Biochemist: The target is a bacterial HIT domain-containing protein: MSDCIFCRIVSGALQAHLVYESPSAVAFLDRFPAAPGHTLVVPRIHAETLNDLPDDAIGDFFREVKVVTRKVTGALHPVAFNIGWNHGADAGQRVFHLHVHVLPRYSPGGRGVQAMGSGGDLGELSEIAAAIRSA

The starting binder is a nanobody: QWQLVESGGGLVQAGGSLRLSCTASGFTFRDFAMGWYRQTAGNEREWVAQIDILGSTKYADSVKGRFTISRDNAKNTVYLQMNSLKPEDTAVYYCAASDGYDGWGGEKEYWGQGTPVTVSS

Folding the sequences together gives this model.
């Protein structure tokens, strides 16, 4: 609790623009939003990544993501969303408390998160799939 | 007008130590999370360590237990103490600053010019 920025927002020890809270989650606006209504949904439990969120909390947490998406729709009427998160520092995660972005889009023809390309060897699909299945 | 200036790189034998420093100006240093990254030729830049505005630290598995990140807000400086250095730690080390959470929004992200570190066997 004491050293995590998002734990402090969850407890009320740090100010944020809260938009929703429940027993399992808190939602607040991104400090530097990419679009109006750009919202972060965080579990109340301190879990650094998805892998640290207990299995029995996953369903309740992602139900709250859905609730927040519907609230943003009703308030701001976006045409679409990017919903997702960065898992790990090498993917861009900077606060190590799981946070799901609900990023509203208001213009047609926007780019998705997969617009980022790969610059490397992609390997053989069958070999990679087999490796993942056996892990 | 912002600036991040790394120093402390150089040549060191395996098992040795170096301390990198990165001094900031032109922005409110205490409001930024600070990090160290490294890059070898032909590879993508790799995250090494981070210290947030509350002083909480996080490390890549490859350096955990050997490297320590710290910050001194009065001197606008972040440090990387590198102990038990290995040849695979050879890289150009970059200091970075961010006032946001992970790059989905309009947060500021600043990078230093890098300081080379060579660890000889």
């Amino acid at each position: 609790m004491s050293d995590c920025i998002f734990c402090r927002i969850v407890s009320g020890a740090l100010q944020a623009h809260l938009v929703y809270e429940s027993p399992s989650a808190v939602a607040f606006l991104d400090r530097f939003p990419a679009a109006p209504g750009h919202t972060l949904v965080v579990p109340r439990i301190h879990a650094e990544t998805l892998n640290d969120l207990p299995d029995d909390a996953i369903g309740d947490f992602f139900r709250e993501v859905k609730v927040v998406t519907r609230k943003v729709t009703g308030a701001l009427h976006p045409v679409a969303f990017n919903i997702g998160w960065n898992h790990g520092a090498d993917a861009g995660q900077r606060v190590f408390h799981l946070h799901v972005h609900v990023l509203p889009r208001y213009s047609p023809g926007g780019r998705g998160v997969q617009a980022m390309g790969s610059g490397g060897d992609l390997g053989e699909l069958s070999e990679i799939a087999a490796a993942i299945r056996s892990a | 007008q912002w600036q991040l200036v790394e120093s402390g790189g150089g040549l060191v034998q395996a098992g040795g130590s170096l301390r990198l420093s990165c001094t900031a100006s032109g922005f409110t240093f205490r409001d930024f999370a600070m990090g160290w990254y490294r890059q070898t030729a032909g590879n993508e830049r790799e995250w090494v360590a981070q210290i947030d505005i509350l002083g909480s630290t996080k490390y890549a598995d490859s350096v955990k237990g050997r490297f320590t990140i710290s910050r001194d807000n009065a001197k606008n400086t972040v440090y990387l103490q590198m102990n038990s250095l290995k040849p695979e730690d050879t890289a150009v080390y970059y200091c970075a600053a961010s006032d946001g959470y992970d790059g989905w929004g309009g947060e500021k992200e600043y990078w230093g010019q890098g300081t080379p570190v060579t660890v000889s066997s």

Where do they meet?

Structural biologist: All structures and binding outcomes here come from computation, not measurement. Numbering runs sequentially along each chain rather than by an antibody scheme.

The binder's CDR3 lies against the target's strand residues Asn82, His101 and Leu103, and against loops bearing Phe32, Asn86 and Arg94. CDR2 meets the target's helical Ile5 and Arg8, while framework Trp47 rests on target Ala89.

Biochemist: What does Asp99Phe in CDR3 do?

Structural biologist: It is predicted to destabilize the complex. Asp99 lies against target Phe32 and hydrogen-bonds through its backbone to target Arg31. The mutant has no reliable pose, so I can only infer that a bulky hydrophobic group fits poorly. The start remains the working design.

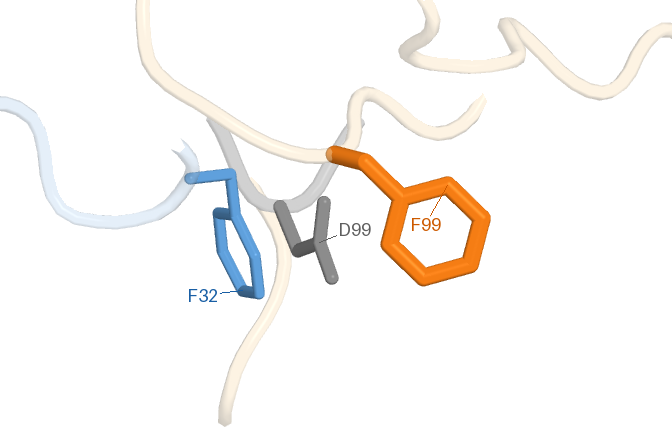
Asp99Phe is overlaid on the earlier pose, with the old side chain gray, the new one orange and target Phe32 blue. Only one of the repeated predictions is pictured each time, with dashes for its possible hydrogen bonds; the text goes by what most predictions agree on, which may be fewer bonds.

Biochemist: And Asp102Ile, in the same loop?

Structural biologist: Predicted affinity decreases. Asp102 hydrogen-bonds to target His99 and His101, which an isoleucine side chain cannot do. That may explain the loss, although this design cannot be placed with confidence. Aspartate stays.

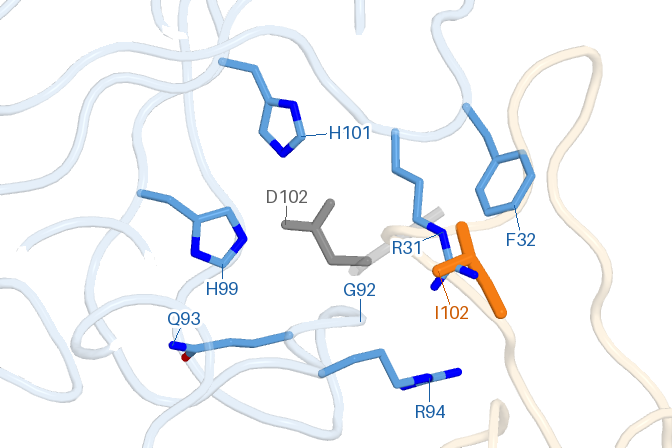
Asp102Ile is overlaid on the earlier pose, near target Gln93, Arg94, His99 and His101.

Biochemist: How about Gly105Asn?

Structural biologist: That design is expected to be a weaker binder and is set aside. Gly105, in CDR3, just grazes target Phe32, Pro33, Ala34 and His38. Asparagine's placement is uncertain; perhaps the loop needs glycine's small size or backbone freedom.

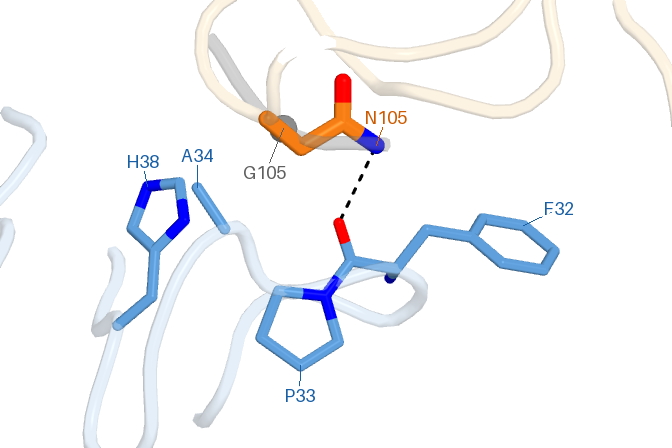
Gly105Asn is shown beside target Phe32, Pro33, Ala34 and His38.

Biochemist: What happens with Ala33Phe in CDR1?

Structural biologist: Predicted affinity rises sharply, and this becomes the working design. Alanine makes no consistent contact, whereas phenylalanine reaches target Ile5, Arg94 and Val95. The ring probably fills an empty space, burying itself against two aliphatic side chains and the arginine. Binder Glu107 also gains a salt bridge to target Arg94.

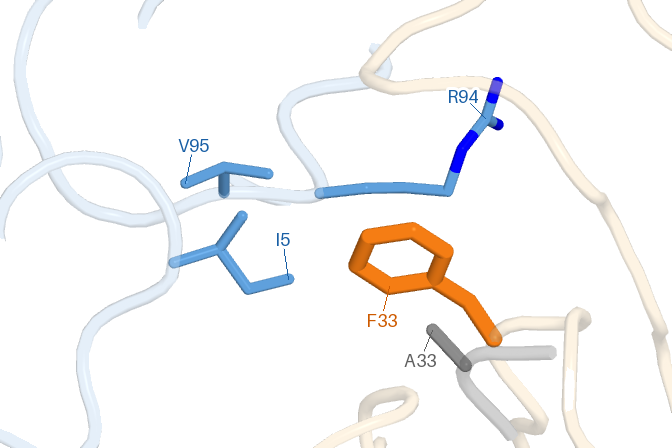
Ala33Phe is shown with target Ile5, Arg94 and Val95.

Biochemist: Back in CDR3, what about Asp102Tyr?

Structural biologist: It is predicted to bind far more weakly, so Asp102 is kept. No trustworthy pose emerges. Tyrosine can hydrogen-bond, but its large neutral ring presumably cannot replace a compact carboxylate beside target His99 and His101.

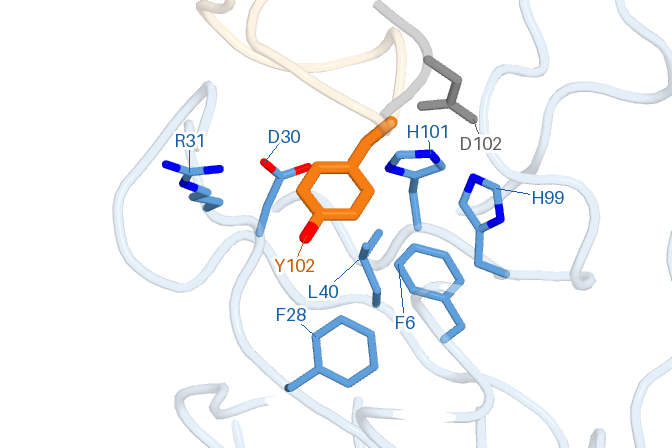
Asp102Tyr is shown among target residues including Phe6, Phe28, His99 and His101.

Biochemist: And Leu54Trp in CDR2?

Structural biologist: Predicted affinity falls steeply, and leucine stays. Leu54 sits against Ile5 and Arg8 on the target's helix. The indole may be too large for that surface, but without a dependable pose this remains an inference.

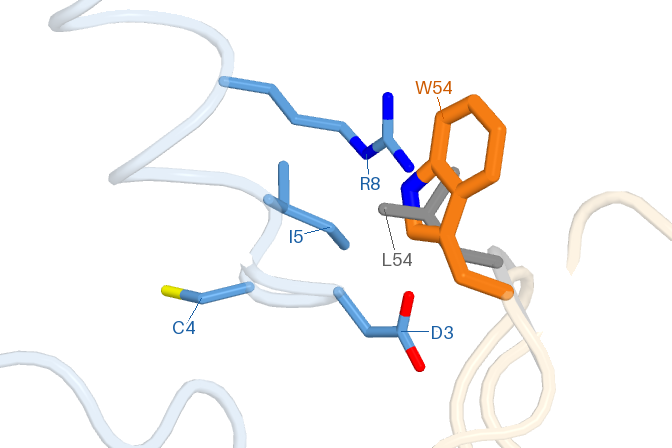
Leu54Trp is shown near target Asp3, Cys4, Ile5 and Arg8.

Biochemist: What does Gly103Ser do in CDR3?

Structural biologist: It is predicted to stabilize the complex and joins Phe33 in the working design. Glycine only brushes target Arg94. Serine hydrogen-bonds to that arginine, nestles against target Gly92, and uses its backbone to bond with target Asn86 and the Gly92 backbone.

Its neighbours adjust too. Binder Tyr101 gains a backbone bond to target Val95. Binder Asp102 exchanges its backbone bond to target Asn86 for a side-chain bond and packing, and leaves target Gln93, while binder Gly106 loses its bond to target Phe32. The gain plausibly reflects this whole polar network.

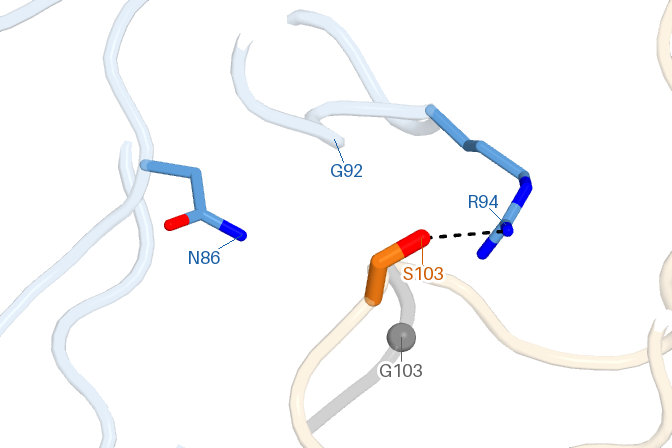
Gly103Ser is shown with target Asn86, Gly92 and Arg94.

Biochemist: How does Gly105Leu fare?

Structural biologist: This design is expected to be a much weaker binder, so glycine remains. Light contacts with target Phe32, Ala34 and His38 give way to packing against target Leu103, and binder Glu109 gains a salt bridge to target Arg94. Those contacts don't explain the drop. With both asparagine and leucine disfavoured, the loop's shape may depend on glycine.

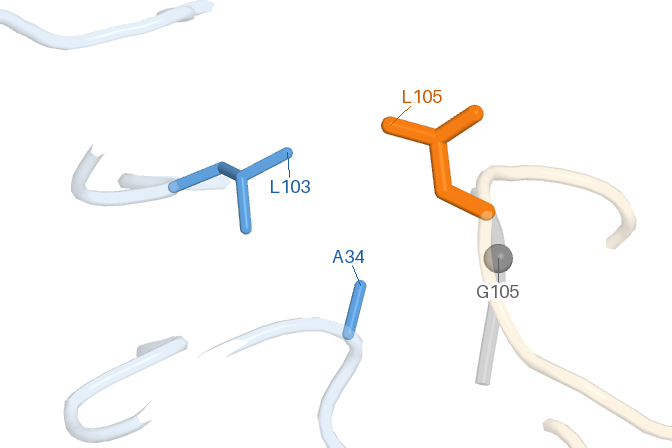
Gly105Leu is shown beside target Ala34 and Leu103.

Biochemist: What about Asp99Leu?

Structural biologist: Predicted affinity falls, and the mutation is dropped. Leucine preserves the contacts with target Arg31 and Phe32. Elsewhere, binder Lys108 meets target Phe32 and binder Glu109 pairs with target Arg94, but binder Ser103 loses its bond to that arginine. The cause is unclear, though as with phenylalanine, hydrophobic bulk seems unwelcome here.

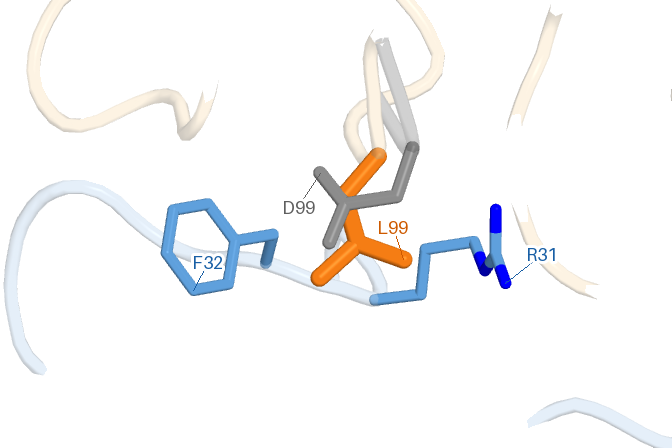
Asp99Leu is shown with target Arg31 and Phe32.

Biochemist: And Glu107Gly, further along CDR3?

Structural biologist: The design is predicted to bind more tightly and becomes the working design. By this stage Glu107 only skims target Phe32 and Arg94, and glycine skims just Phe32. Binder Gly106 recovers its backbone bond to target Phe32. Binder Ser103 now bonds to target Asn86 through its side chain instead of its backbone, and lets go of target Arg94. Removing a little-used charged side chain may allow the loop to settle.

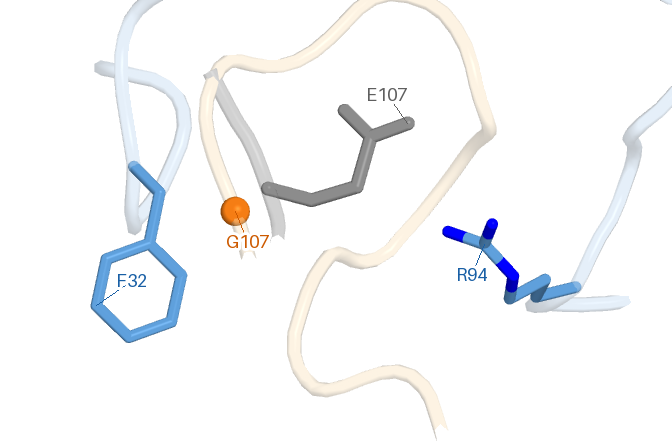
Glu107Gly is shown near target Phe32 and Arg94.

Biochemist: What does Ser98Met do?

Structural biologist: Predicted affinity is about the same, so serine stays. At this CDR3 position, both residues lie against target Arg94, but only serine hydrogen-bonds to it. Either that bond contributes little or methionine's packing makes up for it.

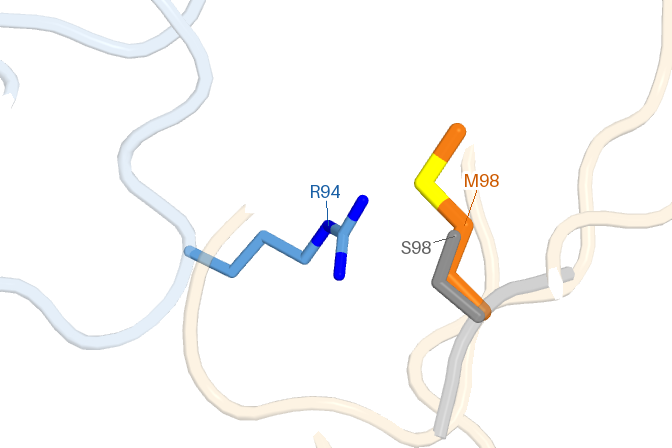
Ser98Met is shown beside target Arg94.

Biochemist: And Ser56Asn in CDR2?

Structural biologist: It leaves predicted affinity essentially unchanged and is not carried forward. Serine hardly reaches target Asp3, while asparagine rests against it and hydrogen-bonds to its backbone. Such a bond may simply replace one with water, bringing little net benefit.

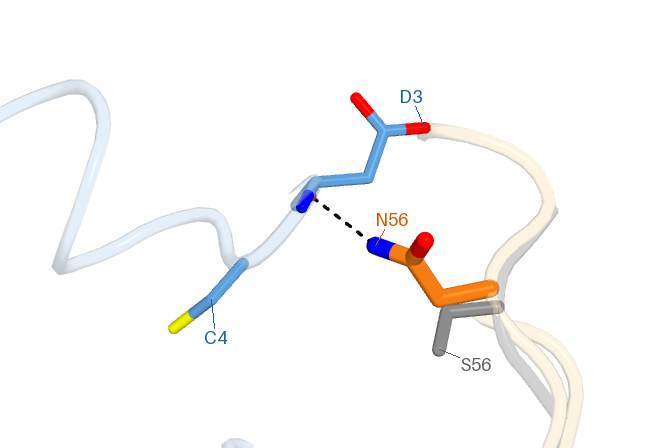
Ser56Asn is shown with target Asp3 and Cys4.

Biochemist: What happens with Tyr101Asp in CDR3?

Structural biologist: It is predicted to destabilize the complex severely, so tyrosine is retained. Tyr101 fits against target Phe6, Arg31, Leu40 and Val95, and pairs its backbone with those of target Arg94 and Val95. Aspartate gives up these contacts and puts a negative charge near target Asp30. Binder Ser98 and Gly100 also lose their hold on target Arg94, although binder Asp102 regains a backbone bond to target Asn86. Lost hydrophobic burial and charge repulsion probably both contribute.

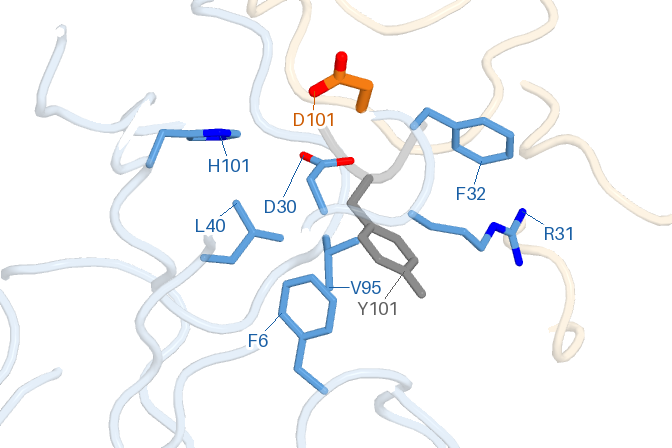
Tyr101Asp is shown among target residues including Phe6, Asp30, Arg31, Leu40 and Val95.

Biochemist: How about Leu54Tyr?

Structural biologist: That design is predicted to bind more weakly, and Leu54 stays. Tyrosine keeps the contacts with target Ile5 and Arg8 and adds target Leu14, so contacts alone don't account for it. Together with tryptophan, it suggests that this helix suits leucine better than a large aromatic.

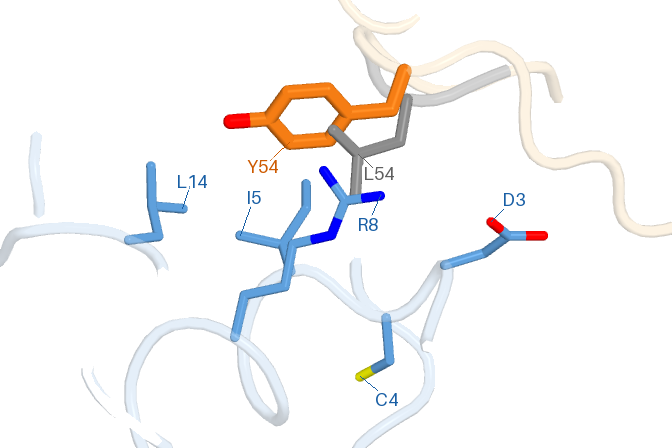
Leu54Tyr is shown near target residues including Ile5, Arg8 and Leu14.

Biochemist: And Asp99Ser?

Structural biologist: Predicted affinity holds roughly steady, and the working design is unchanged. Serine still touches target Phe32 but lacks the backbone bond to target Arg31. Neither that bond nor the charge appears essential. Given the phenylalanine and leucine results, being small and polar may matter more.

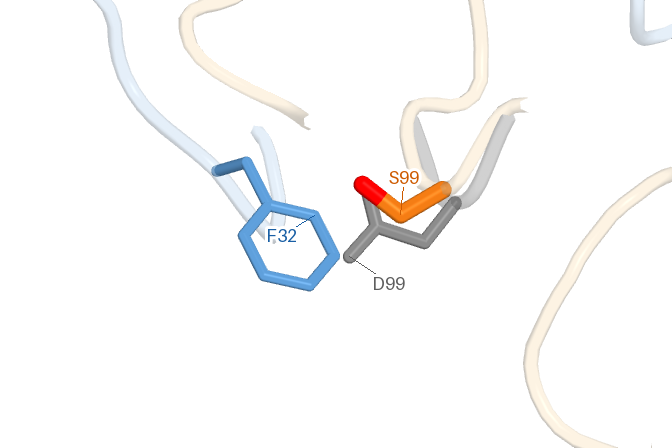
Asp99Ser is shown beside target Phe32.

Biochemist: Which design ranks highest overall?

Structural biologist: Ala33Phe/Gly103Ser/Glu107Gly, which has a confidently modelled interface and is expected to be a much stronger binder than the start. Its sequence is: QWQLVESGGGLVQAGGSLRLSCTASGFTFRDFFMGWYRQTAGNEREWVAQIDILGSTKYADSVKGRFTISRDNAKNTVYLQMNSLKPEDTAVYYCAASDGYDSWGGGKEYWGQGTPVTVSS

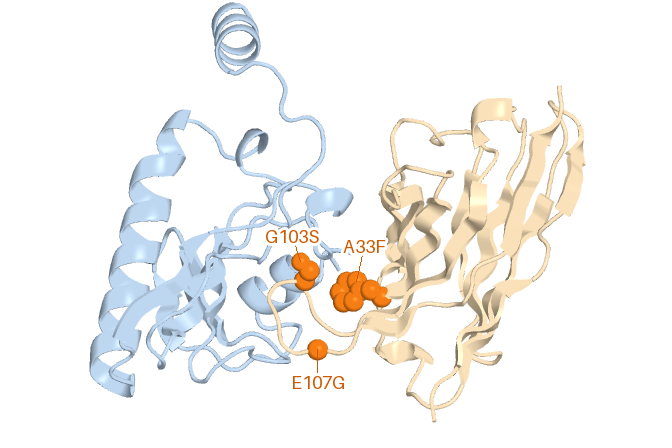
The whole final complex is shown with the target pale blue, the binder pale orange and the side chains that differ from the start as orange spheres.

Biochemist: So what does this target want from a binder?

Structural biologist: The predictions favor aromatic packing around a compact polar network. Binder Phe33 covers target Ile5, Arg94 and Val95, and binder Tyr101 lies against target Phe6 and Leu40. Short hydrogen-bonding side chains suit the next positions: Asp102 for target Asn86, His99 and His101, and Ser103 for target Asn86 and Gly92. Binder Trp104 on the target's strands, Trp47 on target Ala89 and Lys58 paired with target Glu48 also form part of the interface, though no mutation tests them.

Elsewhere on the binder, the predictions favor leucine at 54, glycine at 105 and 107, and a small polar residue at 99, while tolerating asparagine at 56 and methionine at 98. They disfavor large aromatics at 54, hydrophobic bulk at 99 or 102, larger residues at 105, and a negative charge at 101 beside target Asp30.